Designing a nanobody against toxin RelG

The target, toxin RelG, or possibly one domain of it: MVWTIEFQEKPLKQLEKLGKTNATRIVSFLTDRIAMDGNPRRTGQALQGSELGNYWRYRVGDYRILCDIQDNKLVVLVIEIGHRKEVYR

The starting nanobody: QVQLQESGGGLVQAGGSLRLSCAASERSLSDYNVGWFRQGPGKEREFAAAILSIPGITYYADSVKGRFTISRDNDKNTVYLQMNSLKPDDTAVYYCAAVSKRRISVLFEPEAYDYWGQGTQVTVSS

Modelled complex:
Amino acid sequence: MVWTIEFQEKPLKQLEKLGKTNATRIVSFLTDRIAMDGNPRRTGQALQGSELGNYWRYRVGDYRILCDIQDNKLVVLVIEIGHRKEVYR
Amino acid sequence: QVQLQESGGGLVQAGGSLRLSCAASERSLSDYNVGWFRQGPGKEREFAAAILSIPGITYYADSVKGRFTISRDNDKNTVYLQMNSLKPDDTAVYYCAAVSKRRISVLFEPEAYDYWGQGTQVTVSS
């Protein structure tokens, strides 16, 4: 079962600003490791307190990718891209 | 919705070059990821190349890597496929396809694309 990766406007703009190398790494992770795997929850972590496990976070290098996993549509919706160093995280 | 028309196909001898164009109307191609597919005689449609709206991100099938170059000219609302070192096995109908730039799923699958051109024939003779 192949999942569709979709981006909200904000993370799409964030991706455009990352430069080729980092953008390619993130896109390849989402397509190769998440969409092609058939189970978007096989890697990454549910956000704490999510009873249904819809909100999911992945790590790609220094980046954190926050997603809404929409099982009924087979969509992994990217809602935010965060950088580890932006806020003394 | 976006409408696509391919051009630039034709007959060429092995070792030659062609440049295919995928011109869009009704919408700007800057809002789309674009792929090229091809279907040879008696074969299934297969992925050749894709270019994302996100600058600098392109993908190629192994069979065309190093010989084909996909590029985008937003001022002309056109995506190109430069095909060099052509082989008889490259003979096919070539289709361009588009999908919203927000959708970055598996770009080598035809099902990832919502809009398709009519196709242009490329024939490579020995």

The site combines a strand and its flanking loop residues, target V2 to Q8, with helical surface that includes E9, L12, L15, E16, A23, V27 and M36. The binder's CDR3 loop runs along the strand, with backbone hydrogen bonds from R102 to target F7 and from I104 to target I5, while CDR2 rests on the helices. Numbering is sequential along each chain, not by an antibody scheme. Every residue named here from 52 upward is the binder's, and the rest are the target's.

All structures and binding outcomes here are computed predictions, not measurements. Each mutant is made from the running best and compared with it.

Does R103H, replacing an arginine that lies against target T4 and forms a salt bridge with E6, leave predicted affinity intact? No, it drops. Histidine still touches E6 but loses the salt bridge and T4. Being shorter and mostly uncharged, it is probably a poorer partner for the glutamate.

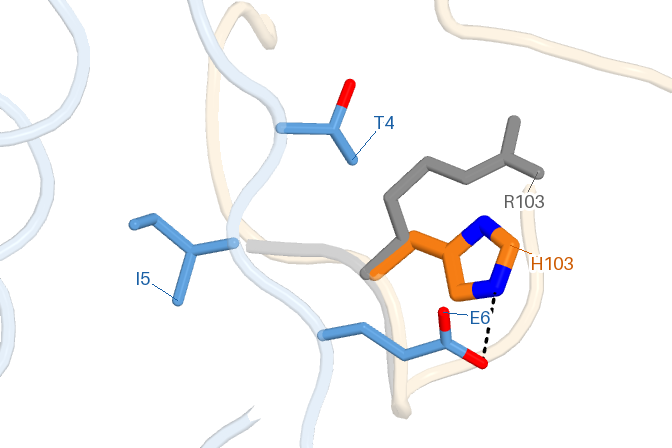
R103H beside target T4, I5 and E6, with the old side chain gray, the new one orange and target residues blue. The close-ups each come from a single predicted structure, whose polar contacts are dashed; the text counts only contacts that most of the models share.

Is I57N+R102I+V106L predicted to improve on the running best, given that I57 covers target A23 and V27, R102 forms a salt bridge with E9, and V106 meets V2? No, it is a large step backward. The model cannot place this binder with confidence. Losing both a hydrophobic contact and a charge pair could be responsible, but the mutations cannot be judged separately.

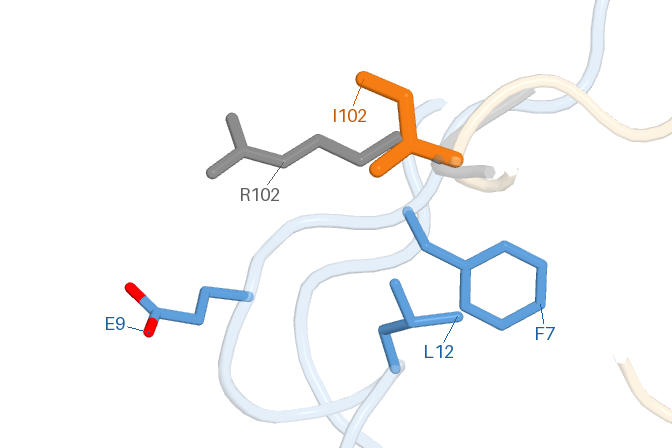
R102I with target F7, E9 and L12.

How does L52I+I54T+I57S look, where L52 grazes target V27, I54 lies on L12 and L15, and I57 on A23 and V27? Very poor: predicted binding deteriorates sharply. I52 still grazes V27, T54 touches L15 and E16, S57 hydrogen-bonds to T24, and binder P55 settles on A23, T24 and V27. Small polar side chains probably cover this hydrophobic surface less well than the isoleucines do.

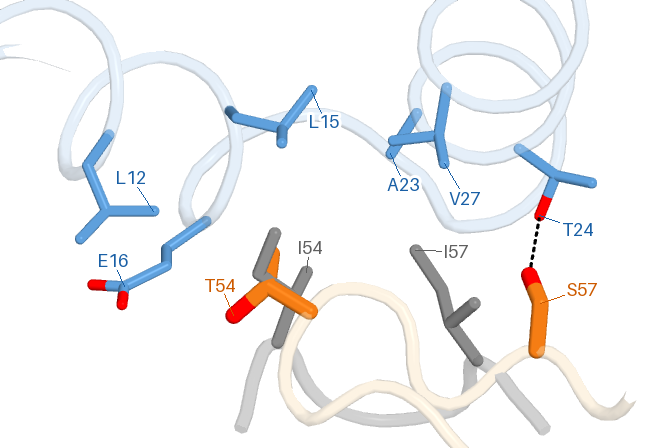
I54T and I57S with target L12, L15, E16, A23, T24 and V27.

Does predicted affinity survive I57Y, a lone change to the residue on target A23 and V27? No, it falls steeply, and no reliable pose emerges. Tyrosine's large, rigid ring may not fit where the compact isoleucine sits against the helix.

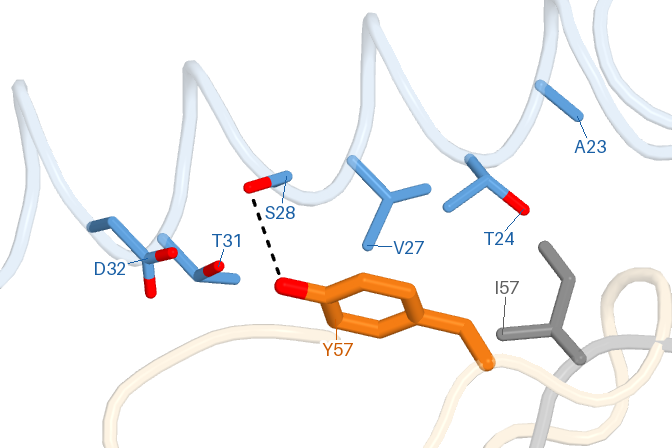
I57Y with target A23, T24, V27, S28, T31 and D32.

R102 pairs with target F7 and E9, V106 touches V2, and E111 has no lasting contact. Is R102Y+V106P+E111D expected to beat the running best? Yes, it is an improvement, and all three mutations carry forward. Y102 keeps the backbone bond to F7 and trades the salt bridge for packing on Q8, E9 and L12. P106 stays on V2, and D111 remains off the target. Binder P55 gains E16, while S105 leaves T4. The ring's broader contact or a loop stiffened by proline might help, though this mutant isolates neither.

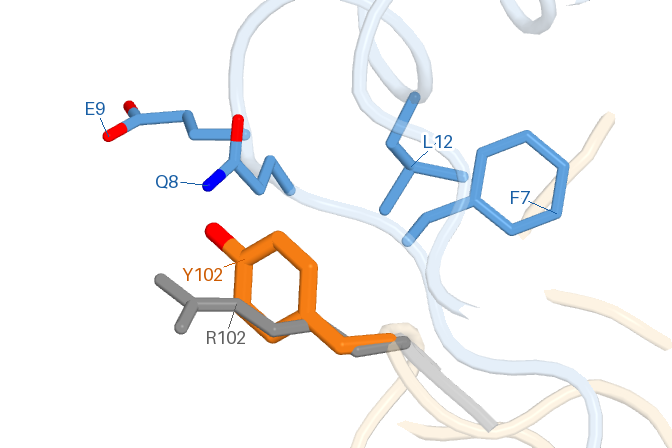
R102Y with target F7, Q8, E9 and L12.

What is the outlook for Y59T+R103Y+S105L, when Y59 skims target V27 and T31, R103 holds T4 and E6, and S105 sits against I5 and T31? Predicted binding is far weaker, with no dependable pose. Removing the positive charge beside E6 is a plausible contributor, as with R103H, and leucine may crowd the serine's space.

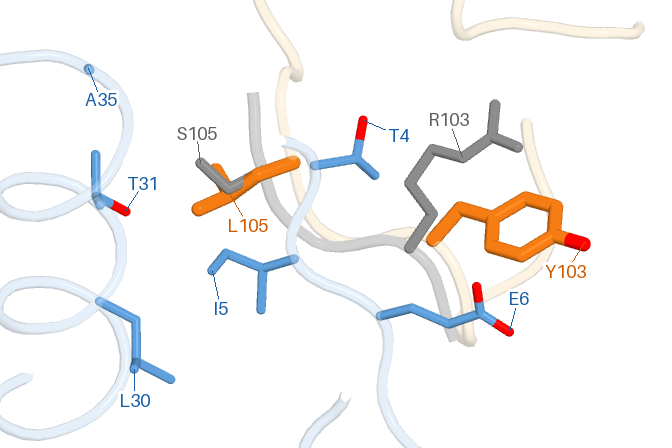
S105L and R103Y with target T4, I5, E6, L30, T31 and A35.

Does L52Y+R103F+I104H preserve modelled affinity, with L52 just reaching target V27, R103 on T4 and E6, and I104 against I5, F7 and V27? No, it drops heavily, and the binder's placement becomes uncertain. The mutant removes the charge pair with E6 and puts a polar ring among hydrophobic residues, either of which could disrupt CDR3's hold on the strand.

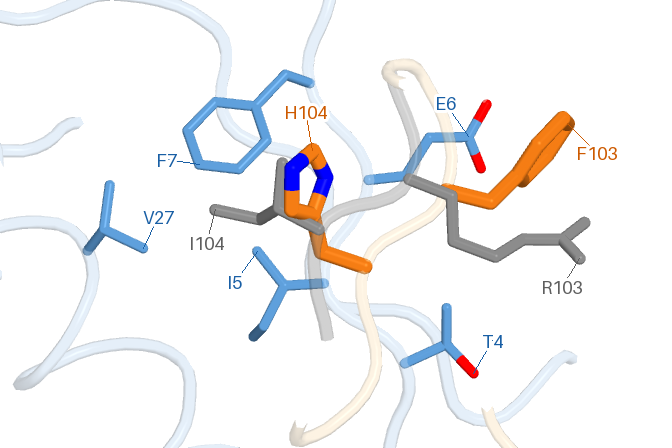
I104H and R103F with target T4, I5, E6, F7 and V27.

Is Y102F, which takes the hydroxyl off the ring lying on target Q8, E9 and L12, a predicted improvement? No, the two are roughly equal, so tyrosine stays. Phenylalanine keeps those contacts and the backbone bond to F7, and also leans on F7. The hydroxyl seems to add little.

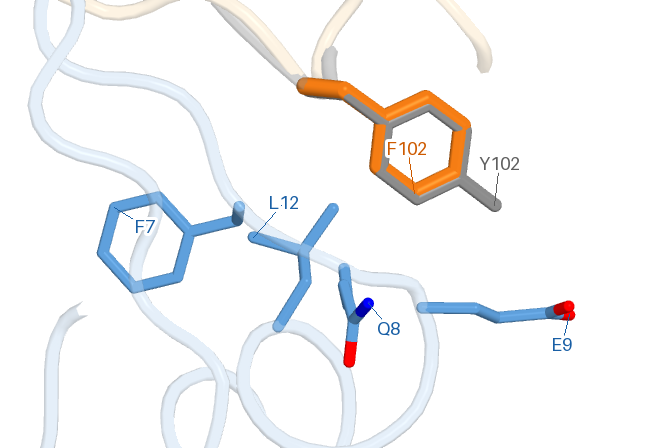
Y102F with target F7, Q8, E9 and L12.

How does Y102R look, putting arginine back in place of that ring on target Q8, E9 and L12? Unremarkable: predicted binding is about the same, and tyrosine is retained. Arginine keeps the backbone bond and rests on F7 without regaining its salt bridge, and binder P55 loses E16. The ring is evidently not essential, which suggests that the earlier gain owes something to V106P or E111D.

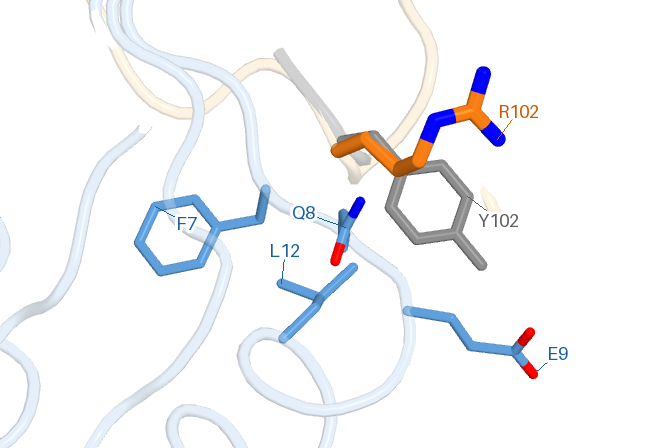
Y102R with target F7, Q8, E9 and L12.

P55 touches target E16, G56 brushes K20, and S105 meets I5 and T31. Does P55R+G56W+S105Q leave predicted affinity intact? No, it drops. W56 spreads over E16, G19 and K20, Q105 extends to A35, and binder Y102 gains a hydrogen bond to E9. However, R55 finds no steady partner and I54 loses L12. Replacing proline and glycine may reshape CDR2 at a cost that the added contacts do not repay.

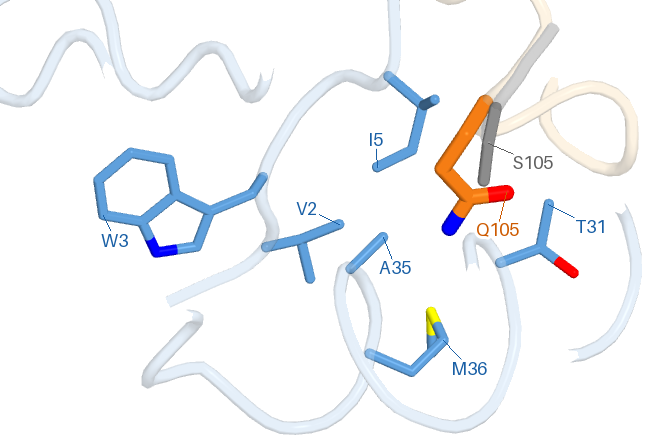
S105Q with target V2, W3, I5, T31, A35 and M36.

Is I54D+Y59N+S105R predicted to do better, given I54 on target L12, L15 and E16, Y59 lightly on V27 and T31, and S105 on I5 and T31? No, it does far worse and yields no trustworthy pose. Aspartate would put a negative charge against two leucines and near a glutamate, a likely mismatch, although the other mutations may share the blame.

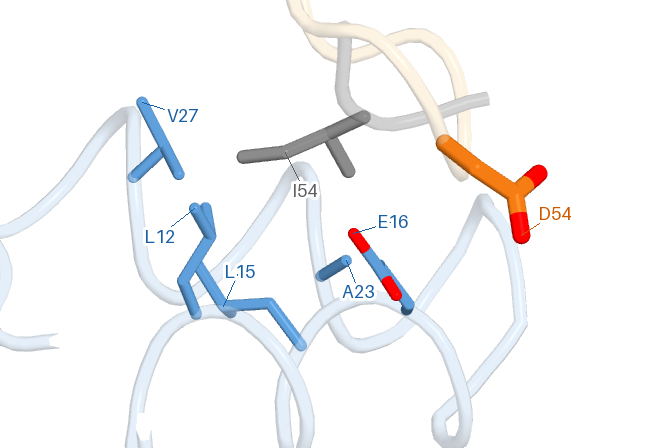
I54D with target L12, L15, E16, A23 and V27.

How does L107N look, changing a CDR3 leucine with no steady hold on the target? Very promising: predicted binding improves greatly, and this becomes the running best. N107 packs against target V2, while binder I54 loses E16 and I104 loses V27. These contacts alone hardly explain so large a gain. Asparagine may suit the loop's shape, or a partly exposed position, better than leucine.

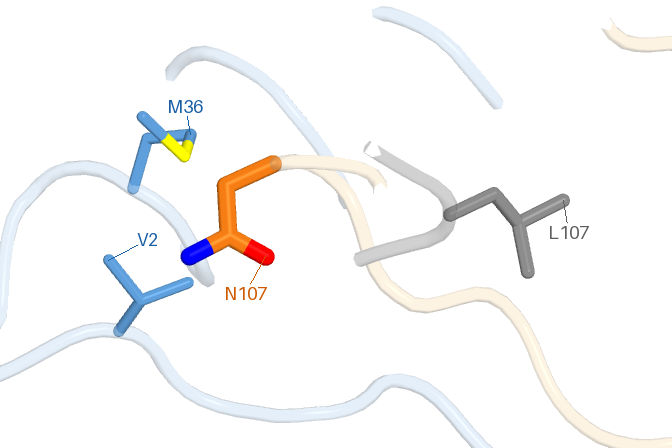
L107N with target V2 and M36, the old binder laid onto the new pose.

With N107 in place, does Y102F preserve predicted affinity at the ring touching target F7, Q8, E9 and L12? Yes, it is essentially intact, and the running best stands. Phenylalanine makes the same contacts, including the backbone bond, so the hydroxyl again appears dispensable.

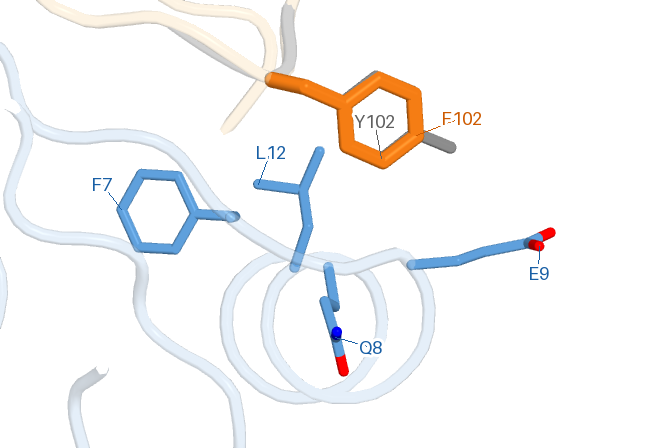
Y102F in the N107 design, with target F7, Q8, E9 and L12.

L52 grazes target V27, Y102 spans F7, Q8, E9 and L12, and R103 now simply rests on E6. Is L52I+Y102A+R103A a predicted step forward? No, it is a large step back. I52 loses its contact, A102 keeps only the backbone bond, and A103 scarcely reaches I5 and E6. CDR2 contacts shift, binder S53 loses the hydrogen bond it makes to E16 in the running best, and I104 leaves F7. Backbone pairing probably needs support from substantial side chains.

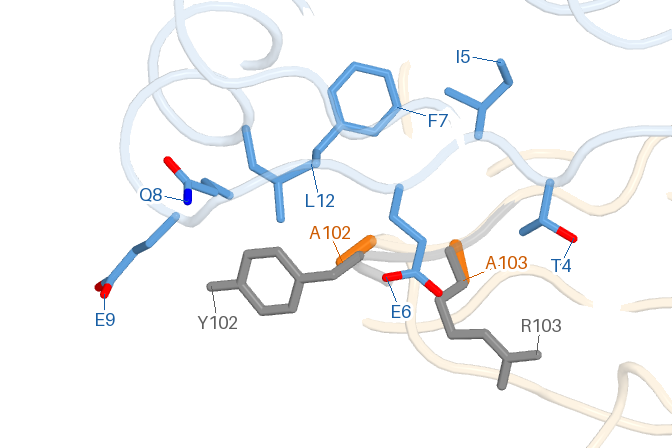
Y102A and R103A with target T4, I5, E6, F7, Q8, E9 and L12.

What about Y59L+Y102F+I104L, where Y59 skims target V27 and T31, Y102 covers F7 through E9 and L12, and I104 packs on F7? Predicted binding deteriorates badly. Both backbone bonds survive, but L59 loses contact, F102 no longer packs on F7, and L104 turns from F7 to T31. Target E16 loses its hydrogen bond from S53 and its salt bridge from K101. Since Y102F alone is neutral, suspicion falls on the other two mutations, perhaps on leucine's different branching at 104.

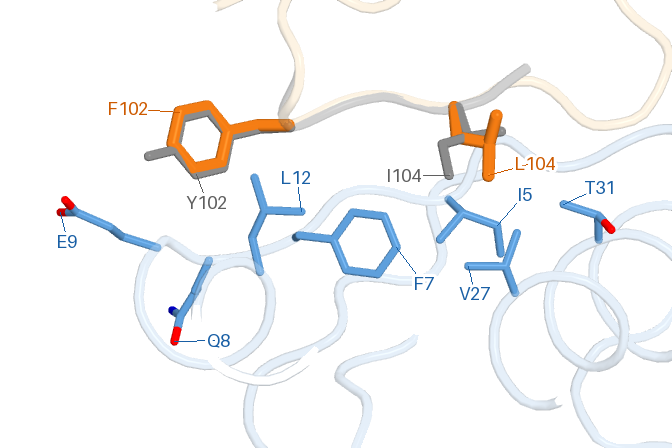
Y102F and I104L with target I5, F7, Q8, E9, L12, V27 and T31.

Does S53G+Y59K+K101R keep predicted affinity intact, when S53 and K101 both engage target E16, K101 also touches L12, and Y59 skims V27 and T31? No, it drops. R101 reproduces the lysine's contacts, but G53 loses the hydrogen bond and K59 only brushes S28, T31 and D32. The missing serine hydroxyl or the lost tyrosine is the likelier cause.

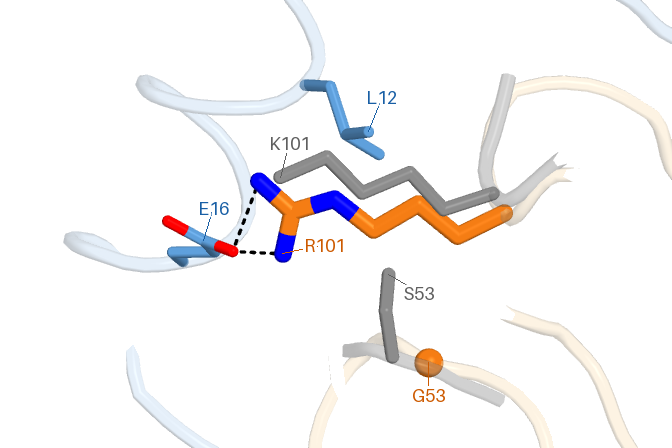
K101R and S53G with target L12 and E16.

Is S53H+I54W+I104L expected to improve on a design with S53 bonded to target E16, I54 on L12 and L15, and I104 on F7? No, it is a step backward. H53 keeps a hydrogen bond to E16 and adds L12, while W54 reaches F7, L12, L15, E16 and V27 and hydrogen-bonds to the L12 backbone. Yet L104 again swaps F7 for T31, and binder P55 and K101 lose their contacts with E16. The large rings may displace useful interactions, or I104L may mask a benefit.

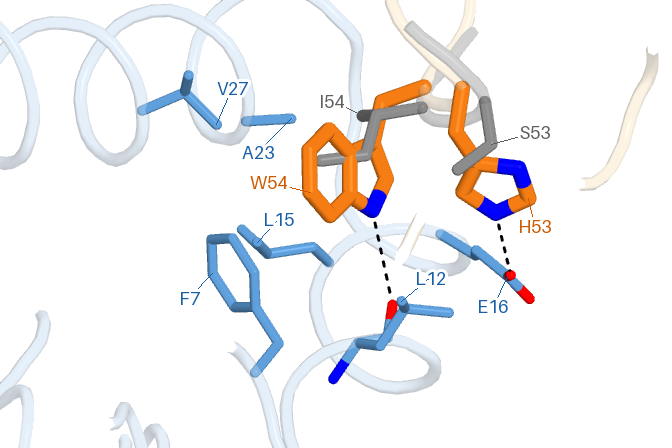
I54W and S53H with target F7, L12, L15, E16, A23 and V27.

How does G56A+Y59G+Y102D look, with G56 close to target K20, Y59 close to V27 and T31, and Y102 across F7, Q8, E9 and L12? Very poor: computed binding is much weaker. A56 still brushes K20, G59 touches nothing steadily, and D102 retains just the backbone bond. CDR2 contacts shift too, with S53 losing E16 and I54 losing L12. Aspartate offers little packing surface and may be repelled by E9, though it is not tested alone.

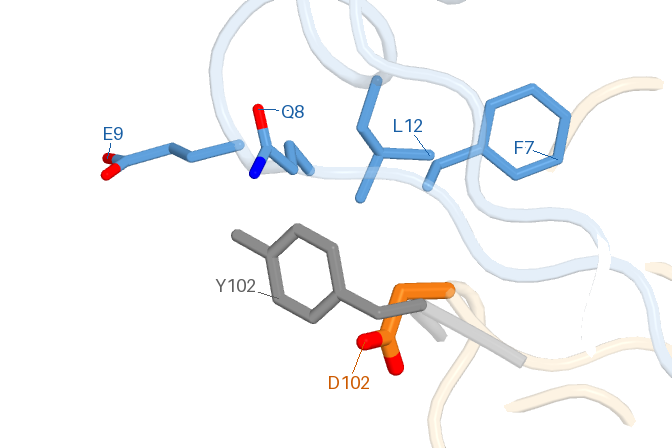
Y102D with target F7, Q8, E9 and L12.

Does R103K, at the arginine resting on target E6, leave predicted affinity intact? Yes, it is about the same, and arginine stays. Lysine packs on E6 as well. Set beside the histidine result from the starting design, this suggests that a long, positive side chain matters more than arginine itself.

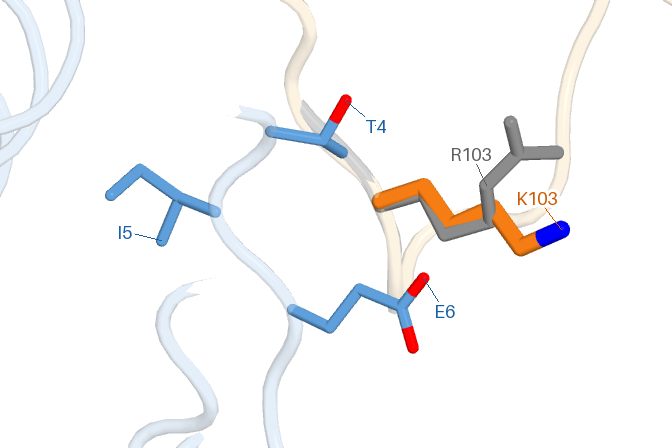
R103K with target T4, I5 and E6.

The best design overall carries R102Y+V106P+L107N+E111D. It has a confidently modelled interface and is predicted to bind far better than the start.

Its sequence: QVQLQESGGGLVQAGGSLRLSCAASERSLSDYNVGWFRQGPGKEREFAAAILSIPGITYYADSVKGRFTISRDNDKNTVYLQMNSLKPDDTAVYYCAAVSKYRISPNFEPDAYDYWGQGTQVTVSS

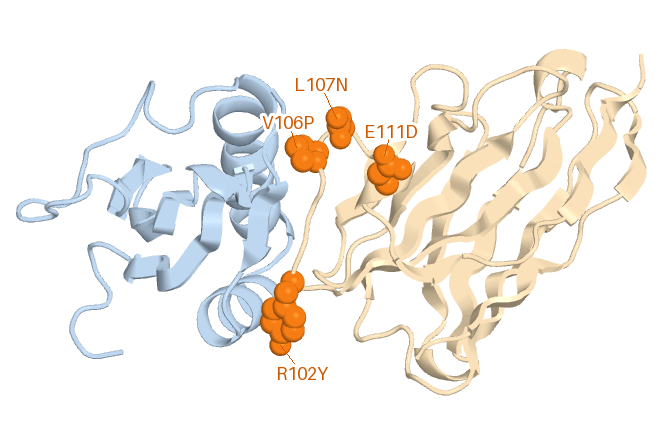
The whole final complex, with the target pale blue, the binder pale orange and side chains that differ from the start as orange spheres.

What does this target want from a binder? The predictions favor a CDR3 that pairs with the target strand through the backbones of 102 and 104. Position 102 accepts tyrosine, phenylalanine or arginine, 103 suits arginine or lysine beside E6, and 104 is best left as isoleucine against F7. Proline at 106, which in the final design touches target V2, T31, A35 and M36, is favored together with asparagine at 107, the only mutation to bring a predicted gain on its own. On the helices, the models favor isoleucines at 54 and 57 over L12, L15, A23 and V27, with binder S53, P55 and K101 gathered around E16.

The predictions argue against tyrosine at 57 and histidine at 103. Less firmly, because these come only in combinations, they disfavor small polar residues at 54 or 57, alanine or aspartate at 102, leucine at 104, and replacing Y59. Extra bulk in CDR2 can add contacts while predicted binding still falls.